# Side-chain changes in a minibinder against a Kocuria protein

The site on this target, a phosphatidylserine decarboxylase associated domain-containing protein from Kocuria, poses a mixed chemical problem. Its helices and loops present aromatic and aliphatic side chains among charged groups and backbone amides, so a binder must cover nonpolar surface without stranding polar atoms. All structures and binding changes described here are computational predictions, not experimental observations.

Target sequence: MPEPLHPAVERVRELVESDPALRMYAIRMIEQVPTAKLYGWQHLYSLEKLLRLIHQVITLAPEFSEKSMVMTPLAGRLDWTMGTPAGFAFYRDPRVNEALKDVLNAWREYLDSPDSLYVLNDSAAGWNSEDAQRIVGMDQFVHDPSEEHWGFTSWNDFFSRHFKDGERPVAAPDEDRIITSVCESTP

Starting 64-residue minibinder: GFEFFDPFLKLFTKEQKKEVYDEFEKEYNDFLKKHPNISKDNFSFNLDFFFNKFLKIVLDVIAR

Predicted structure:
């Protein structure tokens, strides 16, 4: 038997299946994604696969990767469908909108929970590997090397780590644009 | 420059885009006030936290 969807994701599925118009918008928005975006991203070619992707993402924390492109798996899937005419109509439906906010709340709760700490491990894909520590510059940040997971209580706690006193943070003159610098692709 | 979030807002009006970016800027500034010692360079590892907040704002605005 396939694994049950997370309850928040199951509510999205049930809603879509209960209303022929919502079902049509959901199918159409996937069809409206340009073919060039789908190569190498076959995971998003059906409604069932989109729901399975959402389920997986909201129950996983990010693993370490040196070549990690900054896009989260969910970001790269939702922006494709949200930018389509059917997707715009789908995401604007009040019932879909509320169900997706519940999914986002479940995701945040997971990343705020100790269940997300498993990625702080010594393996090559773990944030406590030699490569991860060197790239992150962990010695510059407040942490407790004597504690499991350096004393962090969740992925989000690790993510928002603070510089040690006396370490000089990078001064960024255009700090209010930080969210766009990660994916800038044109001059 | 290009905004990373522009594909999400392709079909939004200029007014809706302004609302999204204004609300997101407020969330970002409130976060920085609560975390005065946080490294701003950590934002290269930031996407899940801020993307979650961004999507909630987008869902609020698209439904208005």
């Amino acid at each position: 038997m396939p694994e049950p969807l997370h309850p928040a994701v199951e509510r999205v599925r049930e809603l879509v299946e209960s209303d022929p118009a919502l079902r049509m918008y959901a199918i159409r928005m996937i069809e409206q994604v340009p073919t060039a975006k789908l190569y190498g991203w076959q995971h998003l070619y059906s409604l069932e696969k989109l729901l399975r992707l959402i389920h997986q993402v909201i129950t996983l924390a990010p693993e370490f990767s040196e070549k990690s492109m900054v896009m989260t798996p969910l970001a790269g899937r939702l922006d494709w469908t949200m930018g389509t005419p059917a997707g715009f109509a789908f995401y604007r439906d009040p019932r879909v909108n509320e169900a997706l906010k519940d999914v986002l709340n479940a995701w945040r709760e997971y990343l705020d929970s100790p269940d997300s700490l498993y990625v702080l491990n010594d393996s090559a894909a773990g944030w406590n590997s030699e490569d991860a520590q060197r790239i992150v510059g962990m010695d510059q940040f407040v942490h407790d090397p004597s504690e499991e997971h350096w004393g962090f209580t969740s992925w989000n706690d690790f993510f928002s780590r603070h510089f040690k006193d006396g370490e000089r943070p990078v001064a960024a003159p255009d700090e209010d644009r930080i969210i766009t610098s990660v994916c800038e692709s044109t001059p | 420059g290009f905004e990373f979030f522009d594909p999400f807002l392709k079909l939004f009006t200029k007014e809706q885009k302004k609302e999204v970016y204004d609300e997101f800027e407020k969330e970002y500034n409130d976060f920085l006030k609560k975390h005065p010692n946080i490294s701003k360079d950590n934002f290269s590892f930031n996407l899940d936290f801020f993307f979650n907040k961004f999507l909630k704002i987008v869902l609020d605005v698209i439904a208005r």

The binder initially meets the target through helix 1, helix 3 and its loops. Each mutant is compared with the working design, the best one so far.

## N37Q

Binder Asn37, in a loop, rests against target His162. With glutamine here, predicted affinity is higher, and the mutant becomes the working design.

In a shifted pose, Gln37 contacts target Phe141 and Phe163 and hydrogen-bonds to the Arg161 backbone. Binder His35 also gains a hydrogen bond to the target's Ser160 backbone. The extra methylene probably lets the amide reach its partner while lying against the aromatic rings.

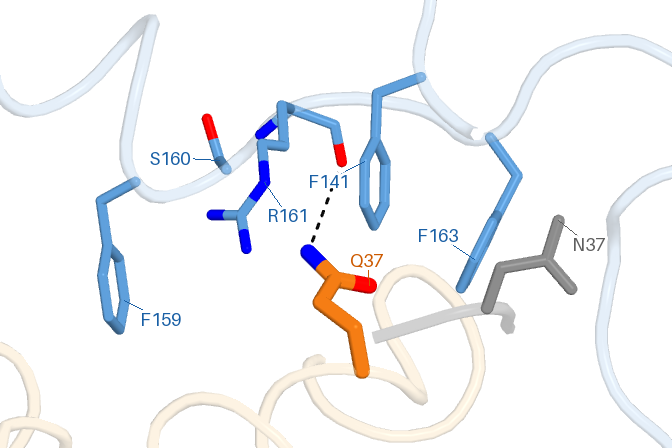
N37Q near target Phe141, Arg161 and Phe163, with the previous binder overlaid on the new pose (old side chain gray, new orange, target residues blue). Only one of the repeated predictions is pictured each time, with dashes for its possible hydrogen bonds; the text goes by what most predictions agree on, which may be fewer bonds.

## K10A/F43V/N46H

Among these binder loop residues, Lys10 touches target Gly83, Phe43 has no stable target contact, and Asn46 grazes target Phe159. Predicted affinity is much lower, and no reliable binding pose emerges.

Removing side-chain bulk at positions 10 and 43 could cost packing or loop support, but the three changes cannot be separated.

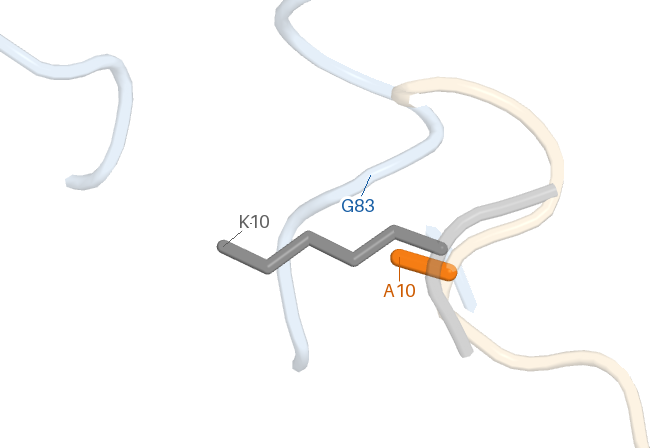
K10A beside target Gly83, with the mutant overlaid on the working design's pose.

## L47F/F49T

Binder Leu47, just before helix 3, contacts target Met71, while Phe49 within that helix lies against target Asn156 and Phe159. The mutant has lower predicted affinity and is set aside.

Phe47 only brushes target Val70, and Thr49 keeps Phe159 but not Asn156. The pose moves and binder His35 loses its hydrogen bond. A poorly fitting ring at 47 or the loss of one at 49 may be responsible.

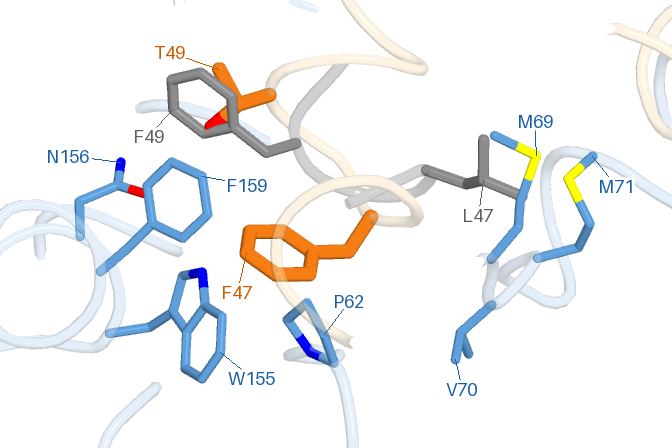
L47F/F49T with target Val70, Met71, Asn156 and Phe159.

## H35L

The binder's loop residue His35 sits against target Ser160 and hydrogen-bonds to its backbone. Leucine gives far lower predicted affinity, and the complex cannot be modelled with confidence.

A leucine side chain cannot hydrogen-bond, so this single change suggests that the polar imidazole helps anchor the loop.

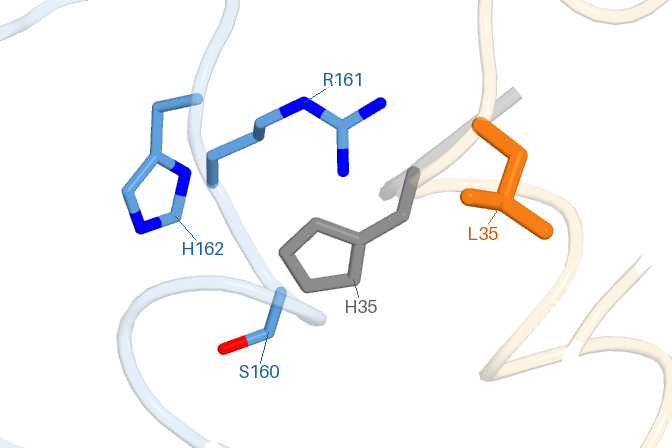
H35L near target Ser160, Arg161 and His162, with the mutant overlaid on the working design's pose.

## S44M

Binder Ser44 lies in a loop against target Ser68 and Met69. Predicted affinity is sharply lower with methionine, and the binder has no dependable placement.

The longer side chain may crowd the site, or the loop may need serine's hydroxyl to hold its shape.

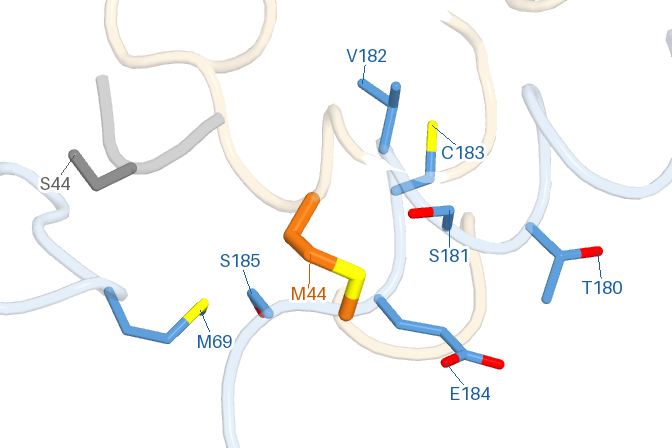
S44M near target Met69 and residues Thr180 to Ser185, with the mutant overlaid on the working design's pose.

## Q37E/F45H/L47R

In the binder's loops, Gln37 bonds to the target's Arg161 backbone, Phe45 contacts target Val70 and Trp127, and Leu47 contacts target Met71. Together the changes yield much lower predicted affinity and no trustworthy pose.

Each puts a charged or more polar group beside nonpolar surface, where shedding water is probably costly. Their individual shares are unknown.

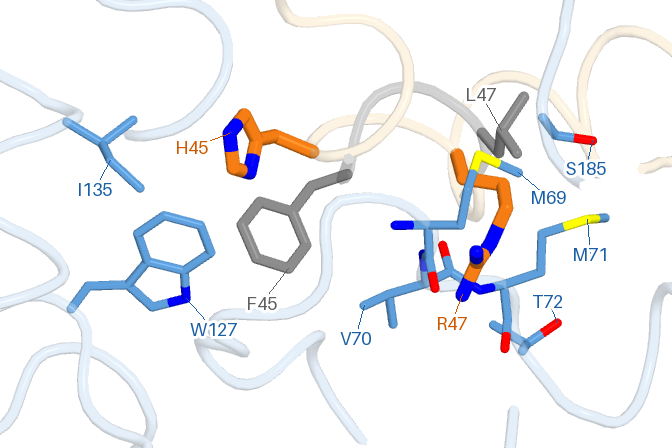
F45H and L47R near target Val70, Met71 and Trp127, with the mutant overlaid on the working design's pose.

## S44A/L59Y

Binder Ser44 touches target Ser68 and Met69. Leu59, in helix 3, nestles among target Asn97, Leu100 and Lys101, and its backbone hydrogen-bonds to Asn97. Predicted affinity is far lower, with the binding mode left uncertain.

Tyrosine may be too large for the leucine's space. Alternatively, both alanine and methionine remove the hydroxyl at 44, a loss that could explain both mutants.

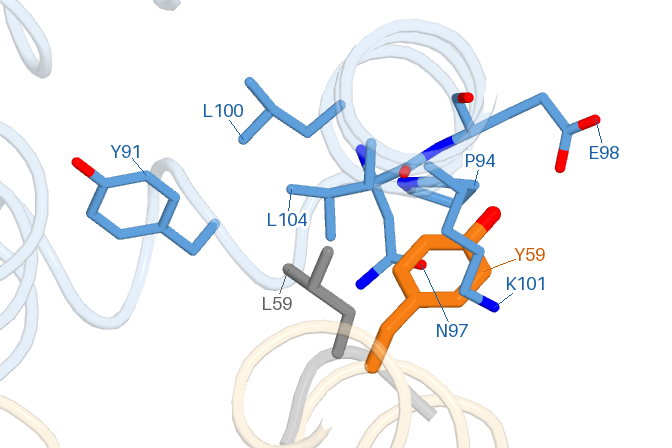
L59Y among target Asn97, Leu100 and Lys101, with the mutant overlaid on the working design's pose.

## L11M/A63Y

Binder Leu11, following helix 1, covers target Thr84, Pro85 and Phe88, while Ala63 at the end of helix 3 makes only glancing contact with target Arg92 and Asn97. This pair leaves predicted affinity much lower and produces no credible pose.

Flexible methionine may fit less snugly than leucine, or tyrosine may crowd the helix end. Neither is tested alone.

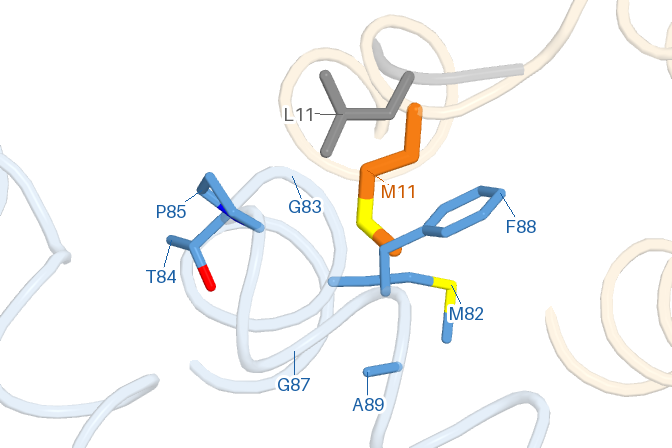
L11M near target Thr84, Pro85 and Phe88, with the mutant overlaid on the working design's pose.

## K56L/I62M

In binder helix 3, Lys56 touches target Leu104 and hydrogen-bonds to Asn105, but sits near the like charge of Arg108. Binder Ile62 contacts target Phe88, Tyr91 and Arg92. Predicted affinity is higher, and both changes join N37Q in the working design.

Leu56 lies against target Lys101 and Leu104. Met62 keeps the isoleucine's partners and adds a backbone hydrogen bond to Arg92. Exchanging charge repulsion for nonpolar packing plausibly outweighs the lost Asn105 bond, although either change could supply the gain.

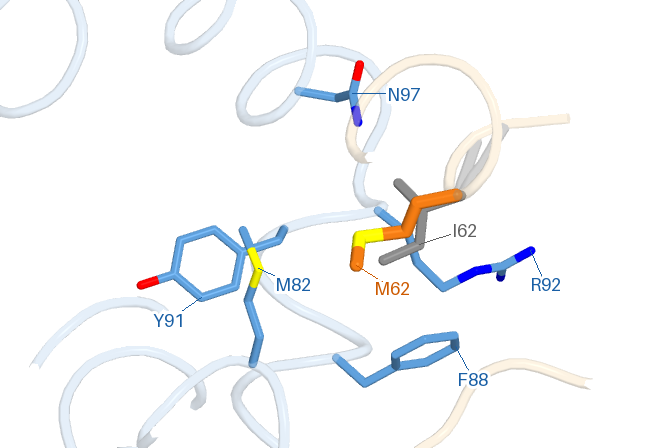
I62M with target Phe88, Tyr91 and Arg92.

## Q37L

Binder Gln37 contacts target Phe141, Arg161 and Phe163 and hydrogen-bonds to the Arg161 backbone. Leucine in its place results in lower predicted affinity, so glutamine stays.

Leu37 retains only Phe163, and as the pose shifts, the bond from binder His35 to target Ser160 disappears. Despite its aromatic neighbors, this position appears to need an amide with sufficient reach, which neither leucine nor the shorter asparagine offers.

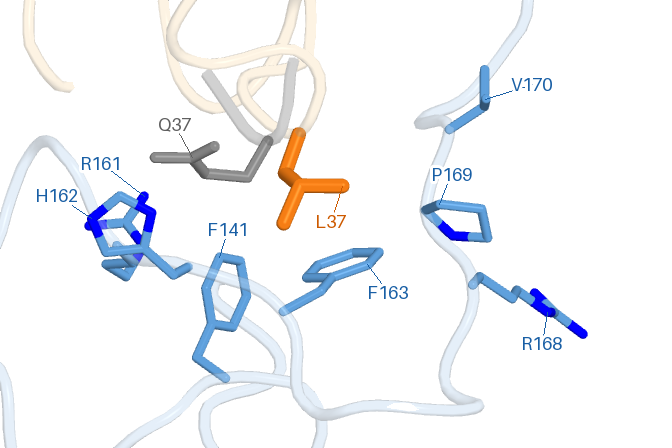
Q37L near target Phe141, Arg161 and Phe163, with the previous binder overlaid on the new pose.

## F2V

Near the binder's N-terminus, Phe2 makes marginal contact with target Val182. Predicted affinity is essentially unchanged with valine, which is not carried forward.

Val2 touches target Cys183 instead. One peripheral contact replaces another, suggesting that the ring contributes little.

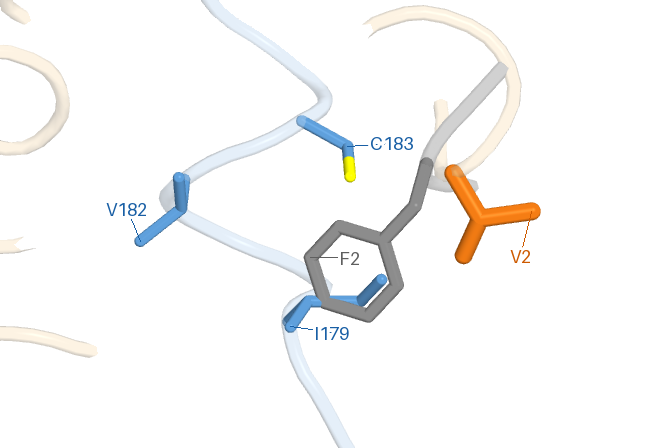
F2V near target Ile179, Val182 and Cys183.

## F49K/L56I/M62I

Along binder helix 3, Phe49 meets target Phe159, Leu56 meets Lys101 and Leu104, and Met62 meets Phe88, Tyr91 and Arg92. The triple mutant's predicted affinity is lower, and the working design stands.

The new residues keep all these partners, and Ile62 adds target Met82, so their contacts do not explain the decline. The pose does shift, and binder Asp48 loses its hydrogen bond to the target's Val70 backbone. Lysine may be a poor substitute for an aromatic ring, or the β-branched isoleucines may suit the helix less well.

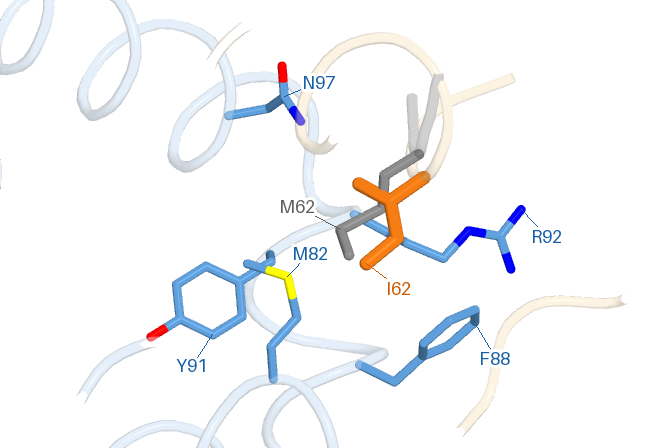
M62I with target Met82, Phe88, Tyr91 and Arg92.

## N46H/D48P/N52I

Binder Asn46 skims target Phe159. At the start of helix 3, Asp48 contacts target Pro62, Met69 and Val70 and hydrogen-bonds to the Val70 and Met71 backbone. Binder Asn52 touches target Leu104 and Trp107 and bonds to the Leu104 backbone. Predicted affinity comes out higher, and all three changes enter the working design.

In the adjusted pose, His46 contacts target Met69, Pro48 contacts Pro62, Val70 and Trp107, and Ile52 contacts Leu104, Trp107 and Arg108. Nonpolar packing seems to more than repay the lost hydrogen bonds, and proline is often well suited to a helix's first turn. No single change can be credited, and N46H also appears in the much less favorable K10A/F43V/N46H.

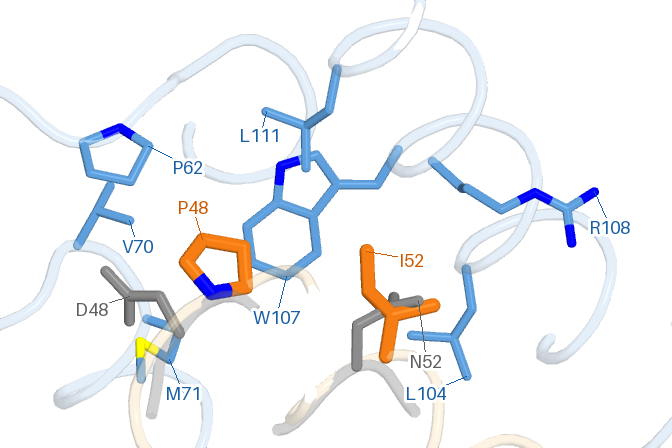
D48P and N52I with target Pro62, Val70, Leu104, Trp107 and Arg108.

## F4P/I38Y

Phe4 in binder helix 1 just reaches target Ala75, and loop residue Ile38 rests on target Phe159. The changes leave predicted affinity about the same, and neither is kept.

Pro4 has no persistent target contact. Tyr38 still lies against Phe159 and adds hydrogen bonds to that residue's backbone and to Arg161. These bonds may only repay the cost of desolvation, or the two changes may cancel.

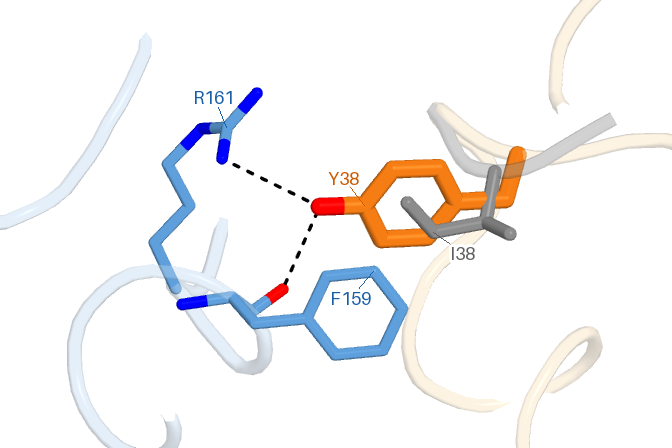
I38Y with target Phe159 and Arg161.

## Q37E/H46I/F49L

Binder Gln37 contacts target Phe141 and Phe163 and bonds to the Arg161 backbone, while His46 touches target Met69 and Phe49 touches target Phe159. Lower predicted affinity follows, and the mutant is not retained.

Glu37 keeps only Phe141, and both Ile46 and Leu49 contact Phe159. The pose shifts and binder His35 again loses its hydrogen bond. Glutamate matches glutamine in length but lacks its side-chain hydrogen-bond donor, which could explain the missing Arg161 bond. The other changes may also contribute.

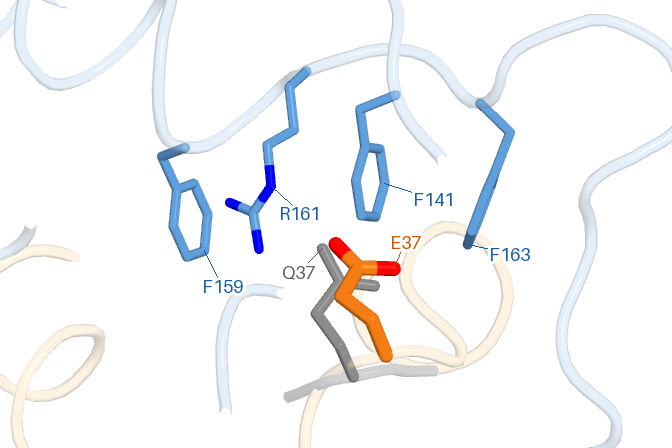
Q37E near target Phe141, Phe159, Arg161 and Phe163.

## What the target asks of a binder

The best design overall carries N37Q/N46H/D48P/N52I/K56L/I62M. Its predicted affinity is much higher than that of the starting binder, and its interface is modelled with confidence.

Final sequence: GFEFFDPFLKLFTKEQKKEVYDEFEKEYNDFLKKHPQISKDNFSFHLPFFFIKFLLIVLDVMAR

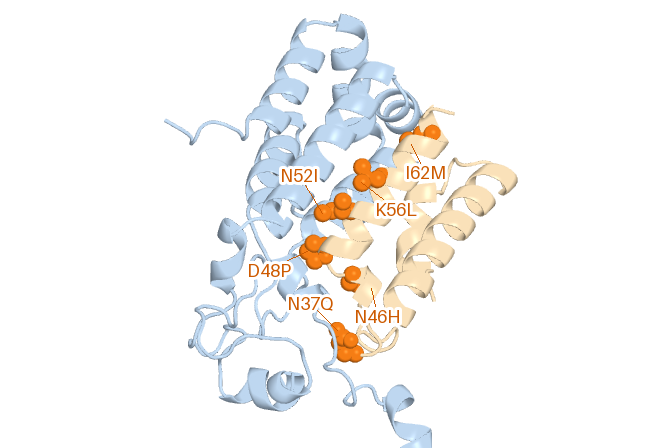
The final complex, with the target pale blue, the binder pale orange and side chains that differ from the start as orange spheres.

The predictions favor a largely nonpolar face along binder helix 3. Pro48, Phe51 and Ile52 gather around target Trp107, while Leu55, Leu56 and Leu59 cover the stretch from Leu100 to Leu104. Binder Met62 and Leu11 meet target Phe88, Phe8 covers target Ala75 and Leu78, and Asp60 forms a salt bridge with target Lys101. This picture rests on modelled contacts and combined changes, not on isolated tests.

Single changes give firmer support to polar residues in the binder's loops: histidine at 35 and glutamine at 37 to bond with the target backbone at Ser160 and Arg161, and serine at 44. The predictions argue against leucine at 35 or 37 and methionine at 44. More tentatively, they favor keeping phenylalanine at binder position 49 against target Phe159, and avoiding polar or charged groups at 45 and 47, extra bulk at 59 and 63, and a positive charge at 56 beside target Arg108.